# Reshaping a helical minibinder against a HEPN domain

A methionine offered its flexible, oily side chain in the midst of a largely helical site, with serines nearby and charged residues farther out. It belonged to the target, a RiboL-PSP-HEPN domain-containing protein from Bradyrhizobium.

Target sequence: MLEEHEASQQEKMFEEAHRRATERIKAYEECIITVLKGHLAAEQALNYLLTAGKRRKRGRKFAGKMYVARGLFVEEMTKELWKLLEVGNDLRNSIAHGDKQGTIDNRIIELRKAFIDANTPEQKKHIEAMSEPQMITMAFSQCSSHITVAADRIERAS

Starting binder, 65 residues long: GDEETRKEYQGMNLEELIIMMFALFDENHQLILQGNTEEAKKVTQKIEIALPVARARRAEYDAQQ

Predicted starting complex, target first:
């Protein structure tokens, strides 16, 4: 006869608490990595656009690059997409500065709102259904893609 | 443009087009991170074709409201 020892009630509670803590740590790490990757790709796209637009004086900070890039008035970037990118940069800065989890959580909420605002009402349900990592990736990816298309267009015209 | 690509996109309804465009955004994002400039340009060419199609499809939708 096989006897399988069930974990005691305390062991079950500890194992469950450990599992929940592990899942929270993984989710937070995935969030951090996702924001950093999105921000890196967006900065590379900005650098490309600024080079294509012959903007040598661009500053070293992401915010400065956005400011100069807006001065190109590329049709591919709406004011809502620039705001989306700005909120993405704020989120990345909050992570880099070690802001409290509540602050970071609020910035993720702000990012989803800006992402919805940058898209049509029909897209709202799709954006609301995205997980946080998917939403973060796609928000930066949309900005990067519109910026890259603009840079390609400018290069062809020169 | 790729005329076959444009015709493919023009055959999509708005929801299909949105899903396809988001997939292109994600692919471009990954290629940028990999430093694969040549493949990234191929994806941005598709996005450039898709953008005016999506704009036109949205205008048709708005006009029917």

All structures and binding effects described here were computed, not measured in a laboratory. Each trial made two mutations in the current lead, the best binder design up to that point, and was judged against it.

## Trial 1

Changing E to N at position 15 and I to V at position 47 gave a far poorer predicted binder. Binder E15 had only grazed target H126, while I47 had rested on target V149. Shorter valine may have loosened that packing, but the variant could not be reliably placed on the target. The starting design remained the current lead.

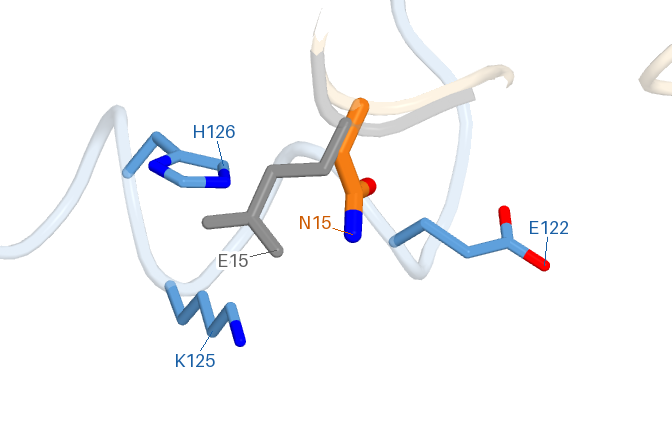
E (gray) to N (orange) at position 15, overlaid on the earlier pose, with target E122, K125 and H126 in blue. These views use one predicted model apiece and draw its polar contacts as dashes; a bond that most other predictions lack is treated as absent in the text.

## Trial 2

With E to K at position 8 and M to Q at position 21, the modelled interface improved, and both mutations were kept. Neither position, in helices 1 and 2 respectively, touched the target steadily before or after, so the effect was presumably indirect. Binder I18 gained packing against target E122 and H126, and binder T44 switched its hydrogen bond from target D152 to T148.

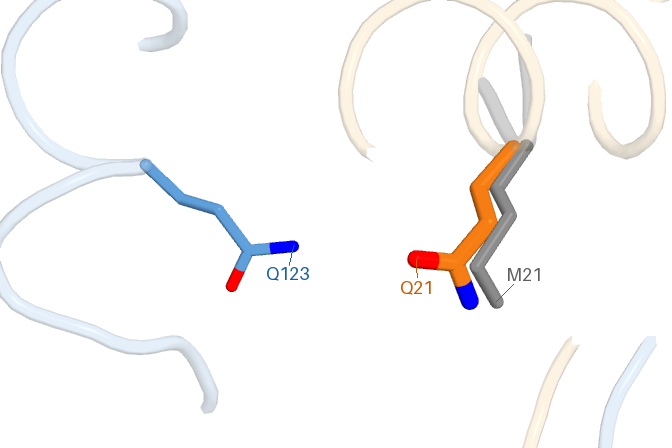
M to Q at position 21, with target Q123.

## Trial 3

E to W at position 15 and F to L at position 22 came out far behind in the prediction, leaving no dependable pose. Binder E15 had hydrogen-bonded to target H126, and F22 had nestled against target F115, M130 and M138. Leucine may have filled that hydrophobic patch poorly, although the tryptophan could also have contributed.

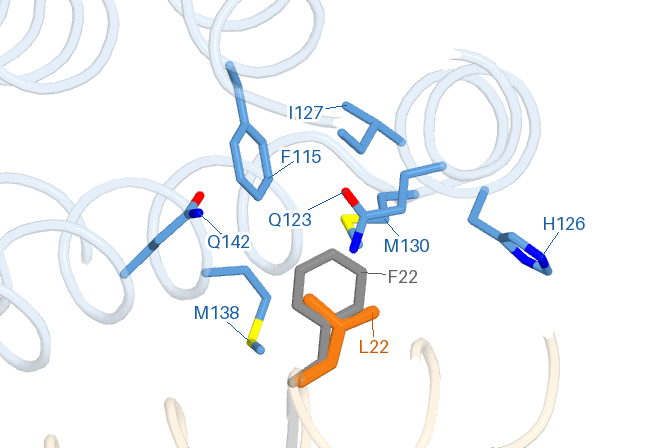
F to L at position 22, with target F115, M130 and M138.

## Trial 4

The modelled interface deteriorated with I to L at position 18 and R to M at position 58. Leucine stayed against target Q123, adding a backbone hydrogen bond, but left E122 and H126. Methionine still lay on target T120 but lacked arginine's hydrogen bond to it and salt bridge to E122. Either loss could have mattered.

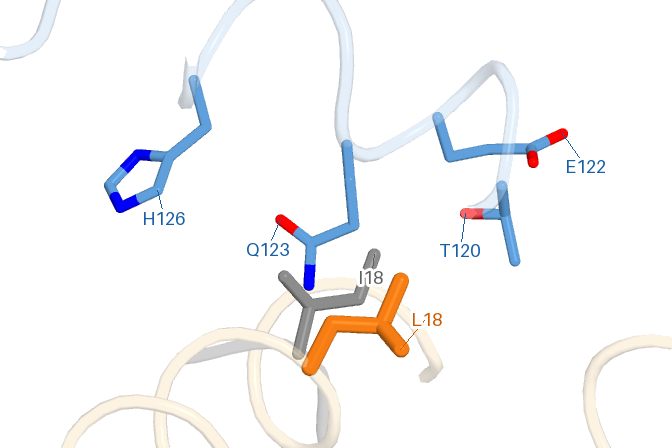
I to L at position 18, with target E122, Q123 and H126.

## Trial 5

A variant carrying I to Y at position 18 and N to W at position 28 was expected to be a much weaker binder. Tyrosine met target T120 and Q123 but gave up E122 and H126. Tryptophan replaced hydrogen bonds to target S145 and T148 with packing. Binder F25, I32 and L33 all lost contacts, suggesting that the added bulk unsettled helix 2.

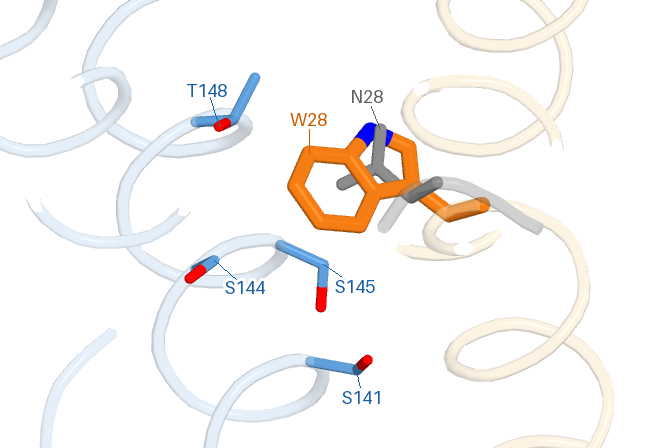
N to W at position 28, with target S144, S145 and T148.

## Trial 6

K to R at position 41 and Y to R at position 61 came out ahead in the prediction and entered the current lead. Binder R41 kept the salt bridge to target E155 while adding packing and a hydrogen bond with target Y48. Binder R61 formed a salt bridge with target E122, which tyrosine had scarcely reached. Arginine's long reach and positive charge plausibly suited both helix 3 positions.

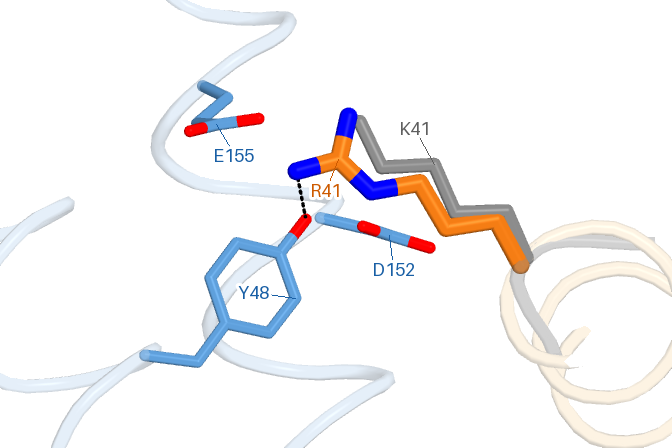
K to R at position 41, with target Y48, D152 and E155.

## Trial 7

Together, I to V at position 19 and L to Y at position 33 were predicted to be very harmful. Valine nearly lost isoleucine's contact with target H126. Leucine had fitted against target K37, L40 and A41, whereas tyrosine retained only K37, perhaps being too large to settle there.

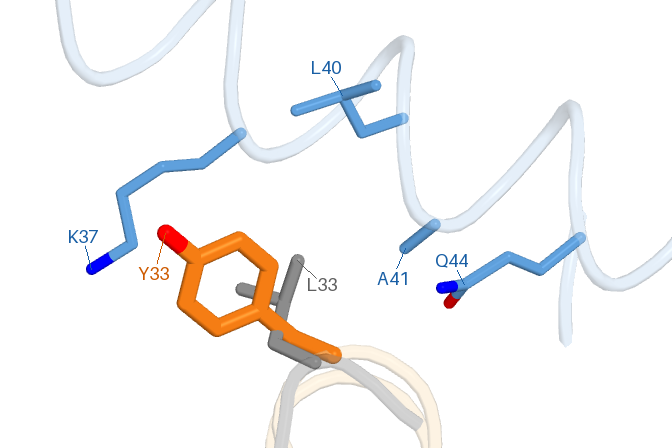
L to Y at position 33, with target K37, L40 and A41.

## Trial 8

Q to R at position 45 and R to Q at position 58 produced a better predicted binder, which became the current lead. Position 45 made no lasting target contact in either form. Binder Q58 kept the packing on target T120 and added a hydrogen bond there, giving up the salt bridge to E122. This exchange did not clearly explain the gain.

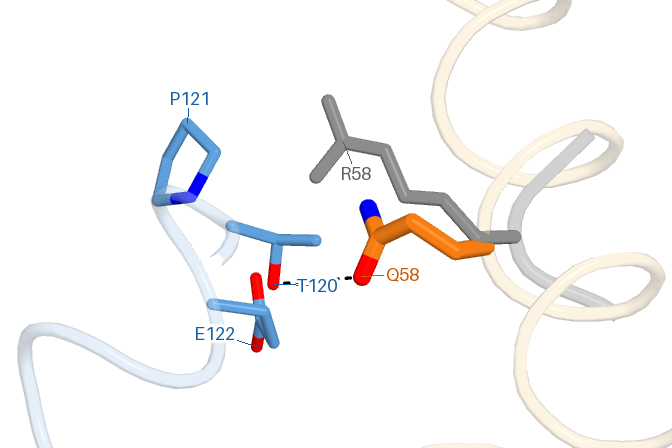
R to Q at position 58, with target T120, P121 and E122.

## Trial 9

After F to T at position 25 and L to E at position 33, the modelled interface deteriorated sharply, and no credible pose emerged. Binder F25 had covered target M138, S141, Q142 and S145. Threonine offered less surface, while glutamate put a charge where leucine had met nonpolar target L40 and A41. Either might have been responsible.

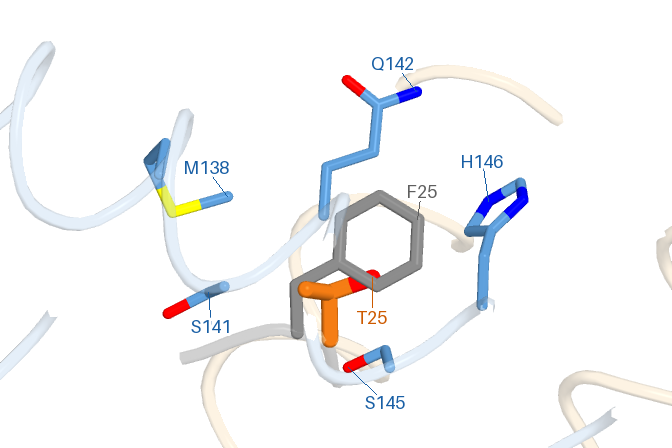
F to T at position 25, with target M138, S141, Q142 and S145.

## Trial 10

F to W at position 25 with R to K at position 41 was predicted to be harmless but no real gain, so the current lead stood. Tryptophan covered the same target residues as phenylalanine. Lysine lost the packing on target Y48 but kept the polar contacts and added a salt bridge to target D152.

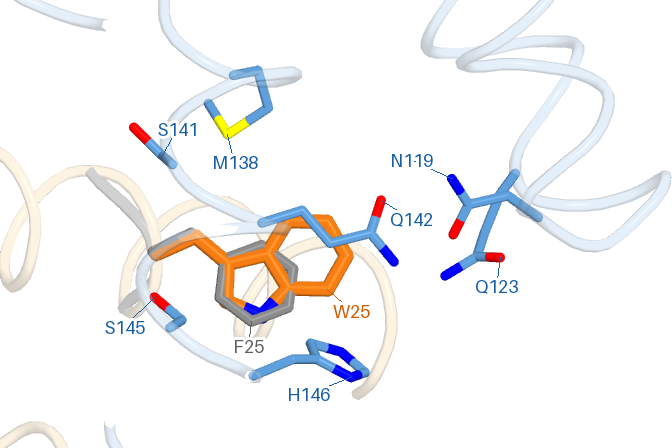
F to W at position 25, with target M138, S141, Q142 and S145.

## Trial 11

A poorer predicted binder resulted from L to F at position 33 and L to G at position 51. Phenylalanine kept leucine's partners, although neighbouring binder I32 lost target A41. Glycine removed the packing on target H146 and, as a poor helix former, may also have loosened helix 3.

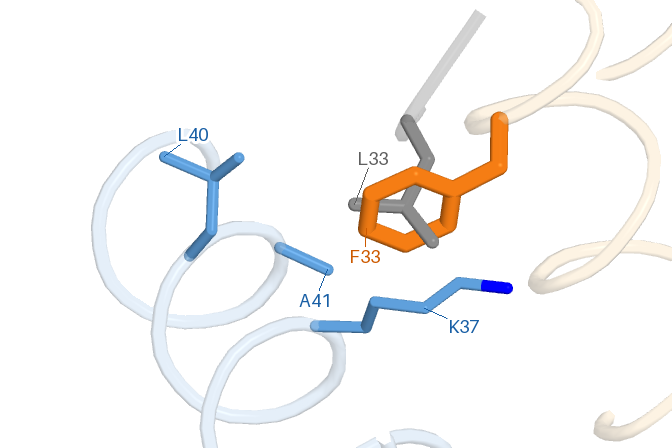
L to F at position 33, with target K37, L40 and A41.

## Trial 12

Q to K at position 58 and R to A at position 61 came out about level in the prediction and were not kept. Alanine lost the salt bridge to target E122, while lysine made one in place of glutamine's hydrogen bond to target T120. One positive charge may have stood in for the other.

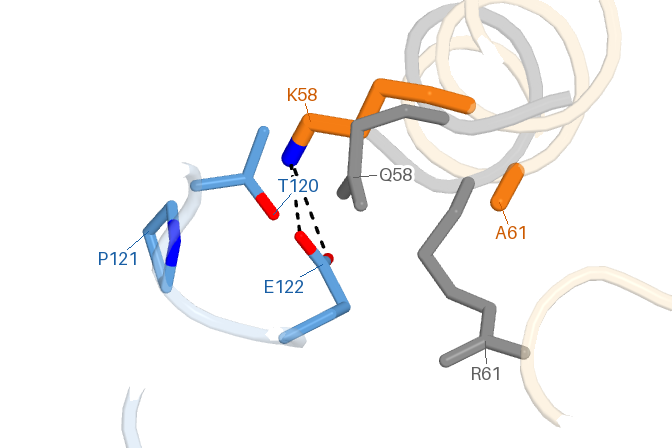
Q to K at position 58 and R to A at position 61, with target T120 and E122.

## Trial 13

Predicted binding hardly changed with F to N at position 25 and N to L at position 28, and the current lead stayed. Binder N25 hydrogen-bonded to target S145, while L28 packed where asparagine had bonded to S145 and T148. Target M138 lost the phenylalanine ring but met binder D26, possibly in compensation.

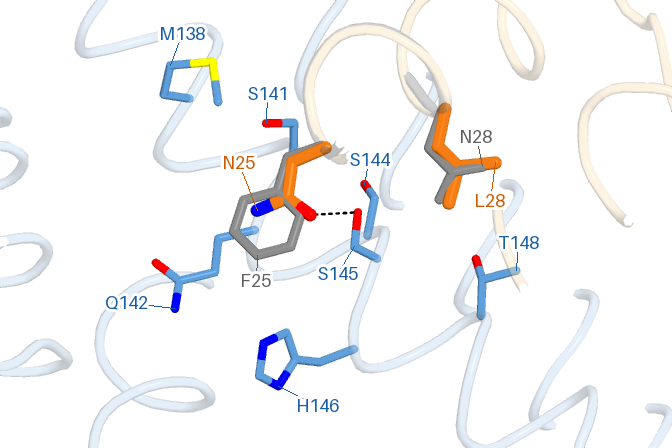
F to N at position 25 and N to L at position 28, with target M138, S145 and T148.

## Trial 14

E to N at position 15 and T to L at position 44 were expected to make a much weaker binder. Position 15 remained at the fringe of the interface. Leucine packed against target T148 and V149 but lost threonine's hydrogen bond to T148 and contact with D152. Those losses may have mattered, but every variant at position 15 had also fared badly.

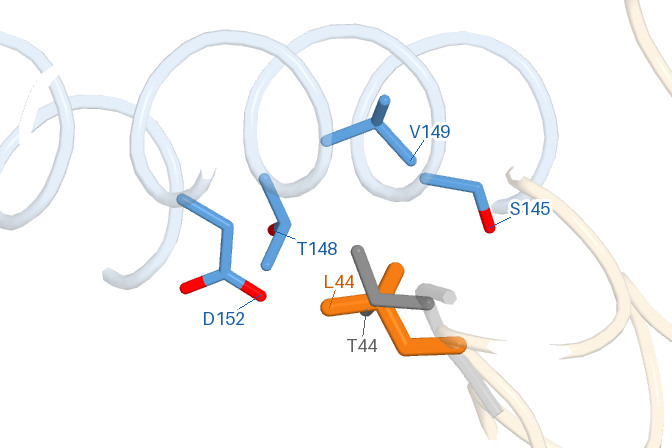
T to L at position 44, with target T148, V149 and D152.

## Trial 15

R to K at position 41 and L to F at position 51 gave a comparable predicted binder, leaving the current lead in place. Lysine held target E155 but released Y48, while phenylalanine extended the packing from target H146 to V149. The changes may have offset each other.

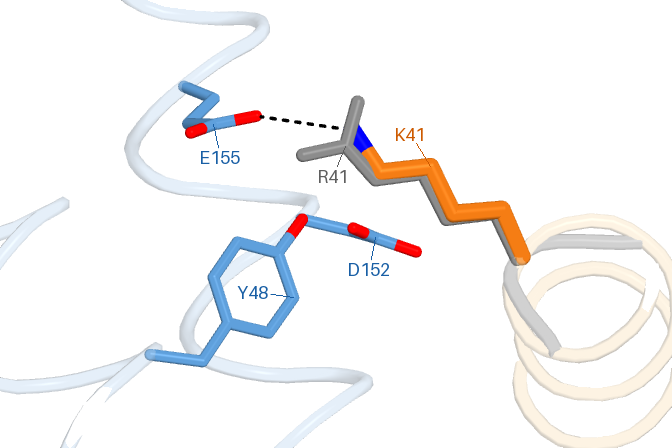
R to K at position 41, with target Y48, D152 and E155.

## Trial 16

The pairing of F to N at position 25 and T to R at position 44 was predicted to be roughly neutral and was not adopted. Asparagine again hydrogen-bonded to target S145 as binder D26 met target M138. Arginine preserved threonine's packing and traded the hydrogen bond to target T148 for a salt bridge to D152, apparently an acceptable exchange.

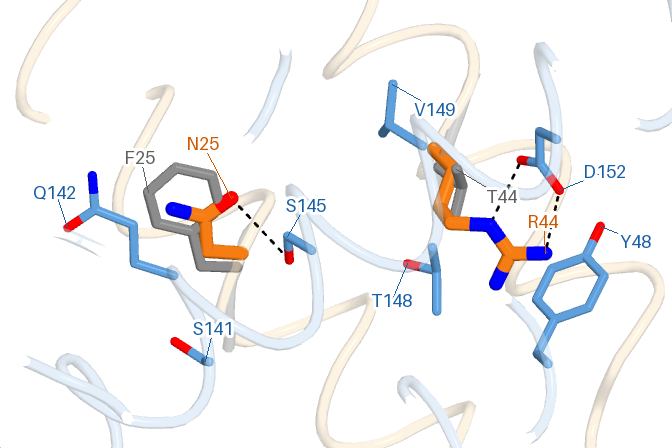
F to N at position 25 and T to R at position 44, with target S145, T148 and D152.

## Trial 17

With F to K at position 22 and Q to W at position 58, the design fell far behind in the prediction and had no trustworthy pose. Binder Q58 had hydrogen-bonded to target T120, and F22 had contacted target F115, H126, M130 and M138. Burying a charge in that mostly oily patch was probably costly, though its effect was not isolated.

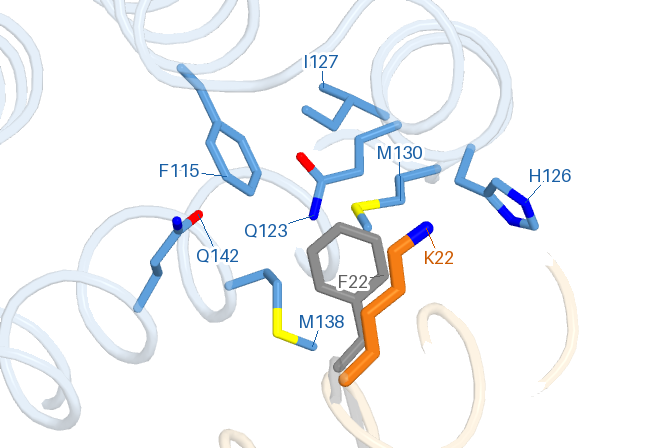
F to K at position 22, overlaid on the earlier pose, with target F115, M130 and M138.

## Trial 18

D to P at position 26 and L to K at position 51 were predicted to be strongly harmful. Proline packed against target M138, which aspartate had only brushed, but may have distorted helix 2 by removing a backbone hydrogen bond. Lysine all but lost leucine's contact with target H146.

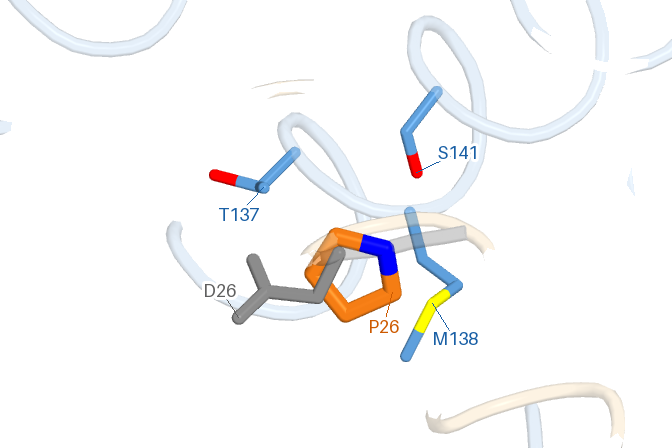
D to P at position 26, with target T137, M138 and S141.

## The final design and what the target wants

The best design came from trial 8 and was a far better predicted binder than the start. It carried K8, Q21, R41, R45, Q58 and R61.

Final sequence: GDEETRKKYQGMNLEELIIMQFALFDENHQLILQGNTEEARKVTRKIEIALPVARARQAERDAQQ

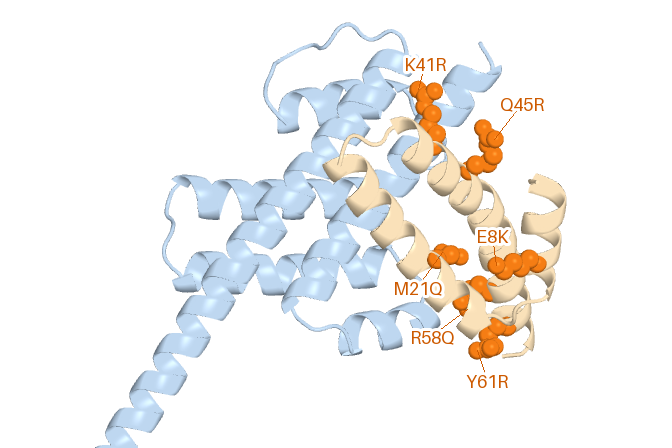
The final complex, with the target pale blue, the binder pale orange and side chains that differ from the start as orange spheres.

Because mutations came in pairs, preferences at single positions remained inferences. On binder helix 2, the predictions favored phenylalanine at 22 against target F115, M130 and M138, isoleucines at 18 and 19 beside target H126, and leucine at 33 against target K37, L40 and A41. Position 25 accepted an aromatic ring or, with suitable partners, an asparagine bonded to target S145. Position 28 suited asparagine, or leucine alongside N25.

On helix 3, the predictions favored a positive charge at 41 for target E155, threonine or arginine at 44 near target T148 and D152, and hydrophobic side chains at 47 and 51. Glutamine at 58 with arginine at 61 served target T120 and E122, and lysine at 58 with alanine at 61 did about as well. The changes to avoid, on these predictions, were replacing binder E15, placing a smaller or charged residue at 22, tryptophan at 28 or an aromatic or acidic residue at 33, and putting proline or glycine within the contacting helices.